The target is a glutathione-specific gamma-glutamylcyclotransferase from Betaproteobacteria.

Target sequence: MWIFGYGSLMWDGWEQNHCCLQRVVGELPGYRRAFNKASIKNWGSKASPGPTLNIEQAEQAVCCGIAFEFPDEKADSVLAYLRQREGNGFNLKQMSITLRDGKFAKAFIAFYEGPNKIKVDSTTELANLIALASGSSGSCREYVRGIYVELSKLGLTDSVVTTTWQAVQQLA

Starting binder sequence: QLPPGYSSEEEYARAQRERRRRKREEFDRRFARKQERKARRAAGDKDVDDAEDEELDAEQPGFAA

Structure prediction before any mutation:
């Protein structure tokens, strides 16, 4: 059973407690990252919401992230963990991904479809929101930095993450 | 912009990584206890308290996938 991670799942070590078999680069065609989910508890507050990652359809785009493999007998427990961890606004959908070795896998992917969707069209406004927001798990700035650093360690470039992080850095 | 009490960006970033690690580990422990209670109920234990499960379900943490 496969899980595809594009946000905090890539860098927080969650898989180590669930009998993960493989952690490899994967690609989701037809989707891109978007900072359109407002965090109001973990990375922000109701007064200062923190833009965090979702993915959205984008024809001709490819989202590169981490594919995690788990034993099939652990599938129900892993999915229950992710549902609890991400809450009711995230829906786990199974989709085809391409692994770095060229193989296809069906992976569960979390899509945010809840009431805390936001649209921020200005990169400058997005950067200002990220720089301001902090929640129970930490600052939204460090959430975005963690994503950027992990992609860099993997030799991956994501234009949305790169543009957003560079704009946040320019505010300092 | 550095918050008060931090002398460098690296010191601040390290503190933030430690904070988010502790928060996730706390959540993982609470989830593990929920799974243990679920297994006890499935085994027929009638003395399992639901209160902590209900608190966890209401929390809706959202670590942002």
């Amino acid at each position: 059973m496969w899980i595809f991670g594009y946000g905090s799942l890539m860098w927080d070590g969650w898989e180590q407690n669930h009998c993960c078999l493989q952690r490899v680069v994967g690609e989701l065609p037809g989707y891109r990252r978007a900072f359109n989910k407002a965090s109001i508890k973990n990375w922000g507050s109701k007064a200062s919401p923190g833009p965090t990652l979702n993915i959205e359809q984008a024809e001709q785009a490819v989202c590169c992230g981490i594919a995690f493999e788990f034993p099939d007998e652990k599938a129900d427990s892993v999915l229950a963990y992710l549902r609890q961890r991400e809450g009711n606004g995230f829906n786990l959908k199974q989709m085809s991904i391409t692994l770095r070795d060229g193989k296809f896998a069906k992976a569960f992917i979390a899509f945010y479809e809840g009431p805390n969707k936001i649209k921020v069209d200005s990169t400058t406004e997005l950067a200002n929101l990220i720089a301001l927001a902090s929640g129970s798990s930490g600052s939204c700035r460090e959430y975005v930095r963690g994503i950027y650093v992990e992609l860099s360690k993997l030799g991956l470039t994501d234009s949305v993450v790169t543009t957003t992080w560079q704009a946040v850095q320019q505010l300092a | 912009q550095l918050p008060p009490g931090y002398s460098s960006e690296e010191e601040y970033a390290r503190a933030q990584r430690e904070r988010r690690r502790r928060k996730r580990e706390e959540f993982d422990r609470r989830f593990a206890r929920k799974q243990e209670r679920k297994a006890r109920r499935a085994a027929g234990d009638k003395d399992v308290d639901d209160a902590e499960d209900e608190e966890l379900d209401a929390e809706q943490p959202g670590f942002a996938a």

All structures and binding effects described here are computed, not measured.

## Variant 1: F63H and A65E

Both substitutions lie in the binder's C-terminal loop. Phe63 rests against target Asn42 and Arg85, Ala65 against Tyr6 and Phe90, and both make backbone hydrogen bonds, including to Glu86. The pair is predicted to destabilize the complex severely, so the starting design remains the reference. No reliable binding mode emerges. A glutamate may be unwelcome near target Glu86, but the two effects cannot be separated.

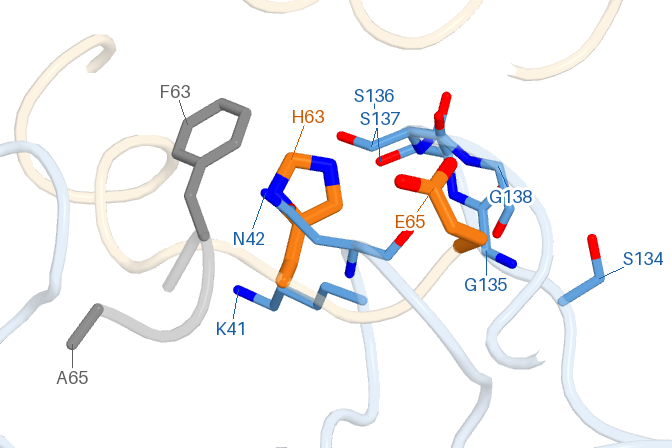
F63H and A65E are overlaid on the reference pose near target Lys41, Asn42 and Ser134 to Gly138, with old side chains gray, new ones orange and target residues blue. Each close-up shows one of several predicted models, with close polar atoms joined by dashes; a bond that most other predictions lack is treated as absent in the text.

## Variant 2: Y12N and L56Q

Tyr12, in the binder's first helix, grazes target Ser139 and Glu142. Leu56, in the second, lies against target Gln84 and hydrogen-bonds to it through the backbone. Predicted binding is greatly reduced. The binder cannot be placed with confidence, and losing either residue's nonpolar surface could be responsible.

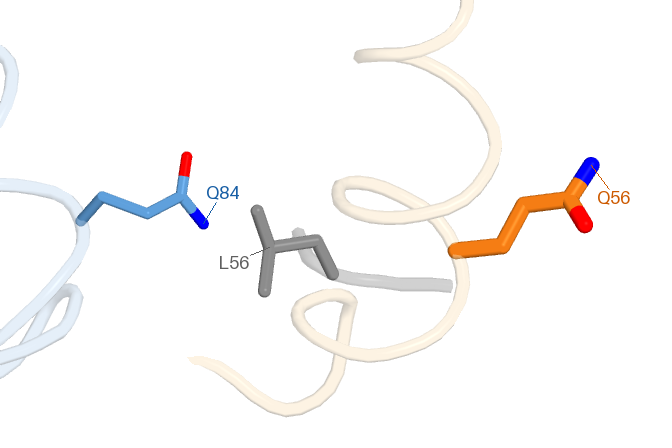
L56Q is overlaid on the reference pose beside target Gln84.

## Variant 3: R20H

Binder Arg20, in the first helix, contacts target Trp11 and Trp43 and shares a backbone hydrogen bond with Ser137. The substitution is predicted to stabilize the complex, and this variant becomes the reference. His20 keeps those contacts and adds packing and hydrogen bonds with target Asp12 and Ser137. A compact, polar ring probably suits a site lined with both aromatic and polar groups. Nearby, binder Arg17 gains a salt bridge to target Glu142.

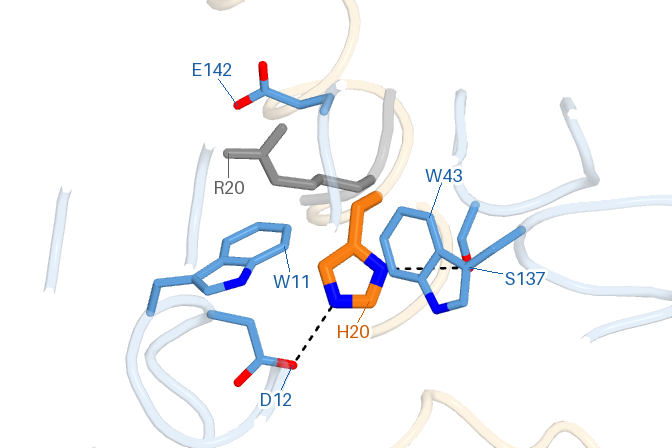
R20H is shown with target Trp11, Asp12, Trp43, Ser137 and Glu142.

## Variant 4: K23R

One helical turn along, binder Lys23 leans on target Ser136. Predicted binding is essentially unchanged, and the reference keeps lysine. Arg23 hydrogen-bonds to target Asn42 and Ser136 and also touches Ser137. These additions bring no evident benefit, suggesting that either long, basic side chain serves.

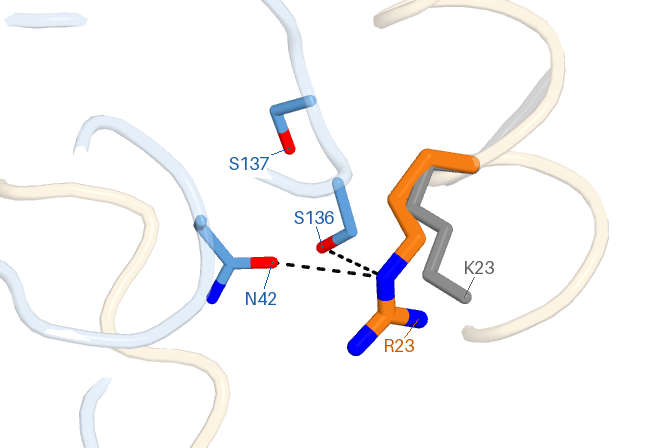
K23R is shown with target Asn42, Ser136 and Ser137.

## Variant 5: K23L

Leucine now replaces the same lysine next to target Ser136. This is predicted to destabilize the complex. Leu23 only brushes target Ser137, and farther along the helix binder Glu9 loses its salt bridge to Arg141 and Gln16 its hydrogen bond to Ser139. Leucine may lack the reach and polar tip that let lysine and arginine suit this serine-rich loop.

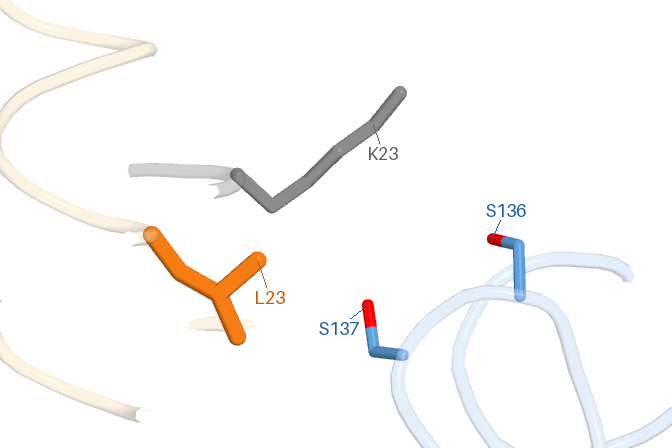
K23L is shown with target Ser136 and Ser137.

## Variant 6: R19T and L56N

Binder Arg19 hydrogen-bonds to the backbone of target Gly135 and Ser136 and lies along Ser137 and Gly138, while binder Leu56 contacts Gln84. Together the substitutions reduce predicted binding. Thr19 retains only the Ser137 contact, probably being too short to reach the loop's carbonyls. Asn56 keeps the backbone bond to Gln84 but loses the packing. Either loss could matter.

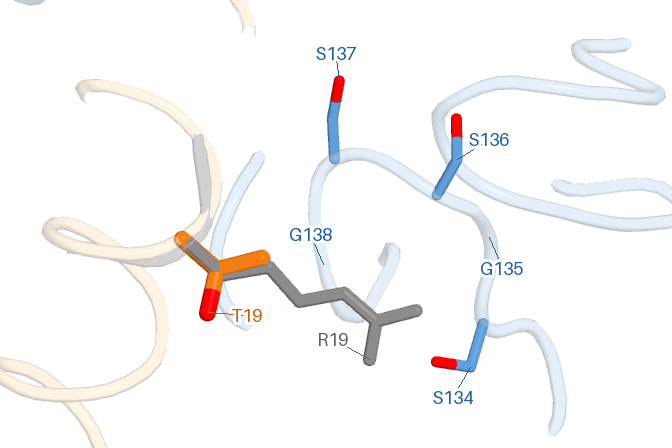
R19T is shown beside the target loop from Ser134 to Gly138.

## Variant 7: L56Q and A64L

Binder Leu56 sits against target Gln84. Binder Ala64 nestles against target Thr52 and Tyr143, with its backbone bonded to Ser8, Glu86 and Tyr143. A large drop in binding is predicted. Gln56 makes no lasting contact, and Leu64 touches target Phe90 but loses alanine's hydrogen bonds. Leucine may be too bulky to let the backbone settle, although L56Q also appears in variant 2 and could contribute to both declines.

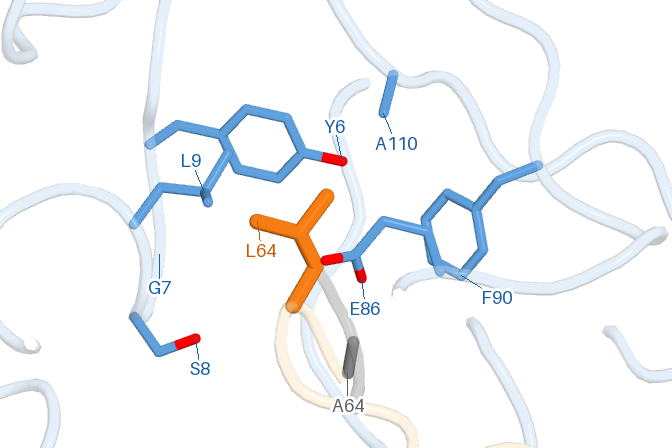
A64L is shown with target Tyr6 to Leu9, Glu86, Phe90 and Ala110.

## Variant 8: R24N and F31Y

In the binder's first helix, Arg24 forms a salt bridge and a hydrogen bond with target Asp12 and touches Trp14. Phe31 covers target Ala80, Tyr81 and Gln84. The combination is predicted to destabilize the complex. Asn24 still hydrogen-bonds to Asp12 but lacks the charge pairing and Trp14 contact, while Tyr31 gains a bond to the Tyr81 backbone and leaves Ala80. The polar contacts seemingly do not repay these losses, though neither substitution is isolated.

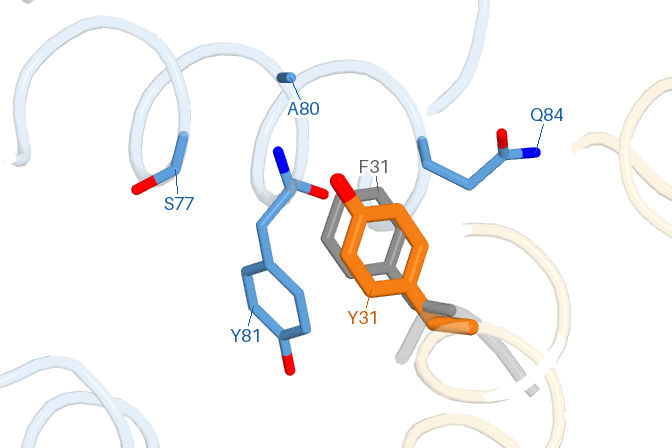
F31Y is shown with target Ser77, Ala80, Tyr81 and Gln84.

## Variant 9: Q1A

The binder's N-terminal Gln1 makes glancing contact with target Ala172. Predicted binding stays about the same, and Gln1 is retained. Ala1 has no consistent partner, so this contact between chain ends probably contributes little.

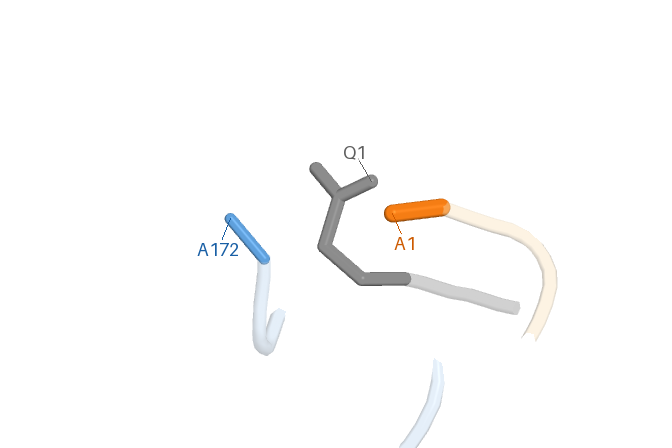
Q1A is shown with target Ala172.

## Variant 10: R24Y and L56Y

Tyrosines replace binder Arg24, which engages target Asp12 and Trp14, and binder Leu56, which abuts Gln84. The complex is predicted to be strongly destabilized. No dependable arrangement of the chains is found. The lost charge at position 24 or crowding by either ring could explain this.

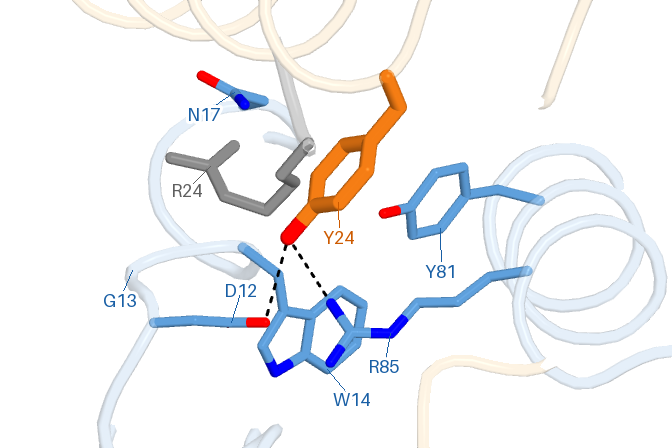
R24Y is shown with target Asp12, Gly13, Trp14, Asn17, Tyr81 and Arg85.

## Variant 11: A13S and P61W

Ala13, in the binder's first helix, touches target Arg145. Pro61, in its C-terminal loop, contacts target Arg85 and bonds to Asn42 through the backbone. Predicted binding is improved, and both substitutions pass into the new reference.

Ser13 hydrogen-bonds to target Glu142 and Arg145, while Trp61 trades proline's contacts for a backbone bond with Gly87. A small hydroxyl plausibly suits the charged pair, and removing proline frees a backbone NH, but neither substitution can be credited alone. The gain comes despite some lost contacts at binder Arg19, His20 and Arg24.

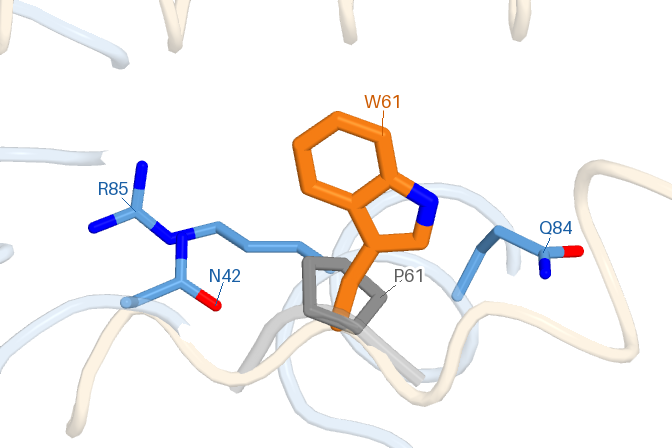
P61W is shown with target Asn42, Gln84 and Arg85.

## Variant 12: R17T

Binder Arg17 forms a salt bridge with target Glu142 but also lies near the like-charged Arg145. With threonine, predicted binding is reduced. The binder shifts, Thr17 hydrogen-bonds to target Glu150 and Lys153, and the links from binder Glu9 to Arg141 and Ser13 to Glu142 disappear. Arginine probably helps hold the helix in register, outweighing any repulsion.

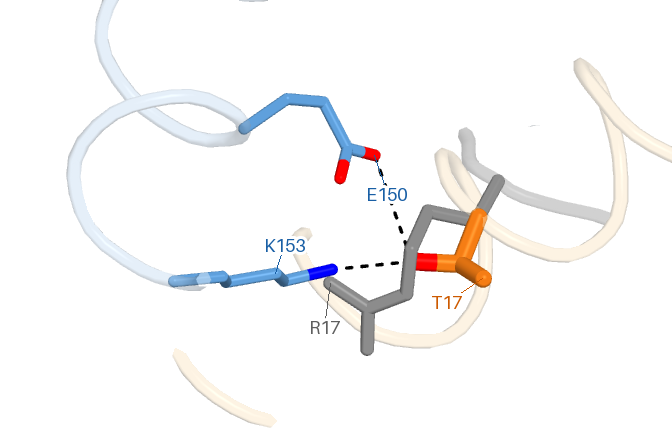
R17T is shown with target Glu150 and Lys153, with the old binder overlaid on the new pose.

## Variant 13: R19K

In the current reference, binder Arg19 bonds to the backbone of target Gly135 and runs along Ser137 and Gly138. The substitution leaves predicted binding effectively unchanged, so arginine stays. Lys19 preserves these contacts and also touches Ser136. Unlike the threonine in variant 6, it apparently supplies enough length and a suitable donor.

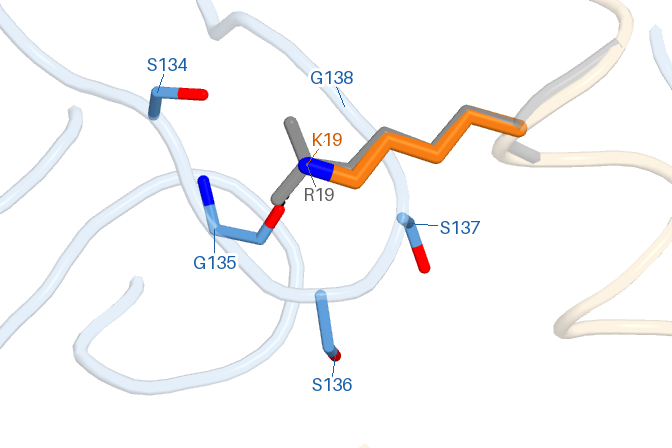
R19K is shown beside target Ser134 to Gly138.

## Variant 14: A51S

Ala51, in the binder's second helix, has no persistent contact with the target. No appreciable change in binding is predicted, and the reference stands. Ser51 likewise finds no partner, as expected away from the interface.

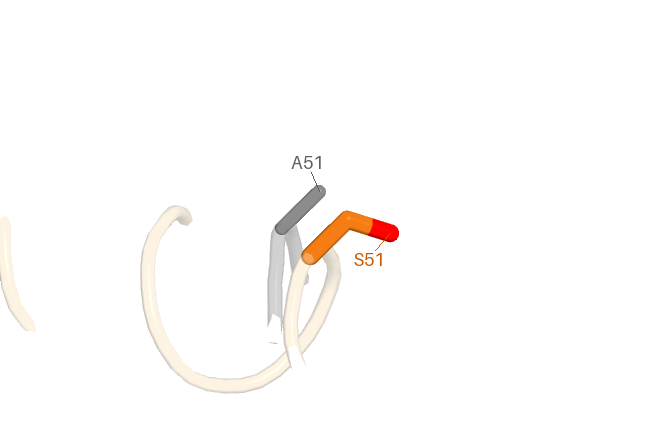
A51S is shown, with no target residue near enough to draw.

## Variant 15: A64G

This substitution removes the methyl group of binder Ala64, which meets target Thr52 and Tyr143. Predicted binding is comparable to that of the reference, which keeps alanine. Gly64 loses the packing but still makes backbone bonds to target Ser8, Glu86 and Tyr143. Considered alongside the leucine of variant 7, this suggests that room for the backbone matters more than side-chain contact.

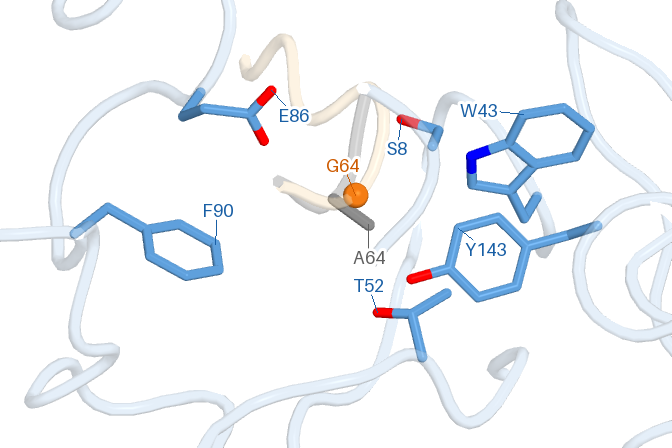
A64G is shown with target Ser8, Trp43, Thr52, Glu86, Phe90 and Tyr143.

## Variant 16: R24P

Binder Arg24 now hydrogen-bonds to the backbone of target Asp12 and rests against Trp14. Proline is predicted to destabilize the complex sharply. No credible bound structure results. Like asparagine and tyrosine, proline lacks arginine's long, charged side chain, and it probably also distorts the main binding helix.

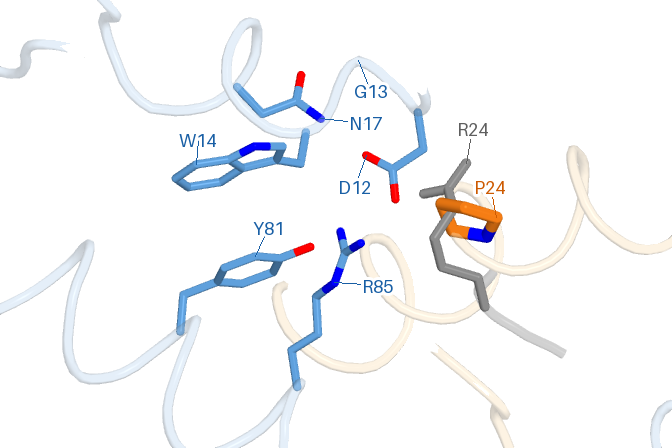
R24P is shown with target Asp12, Gly13, Trp14, Asn17, Tyr81 and Arg85.

## What the predictions favor

The best design is variant 11, carrying A13S, R20H and P61W. Its interface is confidently modelled, and its predicted binding is greatly improved over the start.

Final binder sequence: QLPPGYSSEEEYSRAQRERHRRKREEFDRRFARKQERKARRAAGDKDVDDAEDEELDAEQWGFAA

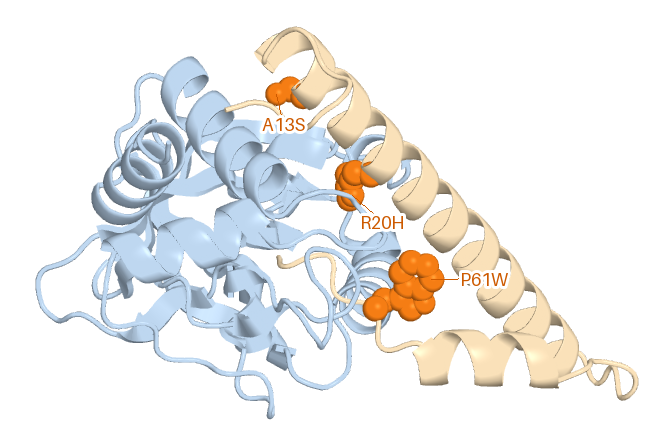
The final complex is shown with the target pale blue, the binder pale orange and the substituted side chains as orange spheres.

Along the binder's first helix, the predictions favor histidine at position 20, against target Trp11, Asp12, Trp43 and Ser137. They also favor arginine at 17 for target Glu142, arginine at 24 for Asp12 and Trp14, and lysine or arginine at 19 and 23 for the Gly135 to Gly138 loop. Binder Phe27 and Phe31 cover the target helix around Tyr81 and Gln84, where binder Leu56 adds nonpolar contact. Phe27 is untested, and the other two are changed only in pairs, always with reduced predicted binding.

The binder's tail binds largely through its backbone, notably to target Ser8, Glu86 and Tyr143. The predictions favor alanine or glycine at 64 and retaining Phe63 and Ala65, while Ser13 and Trp61 are supported only together. They argue against threonine at 17, leucine at 23 and proline at 24. With less certainty, they also discourage a short side chain at 19, bulk at 64 and a negative charge at 65.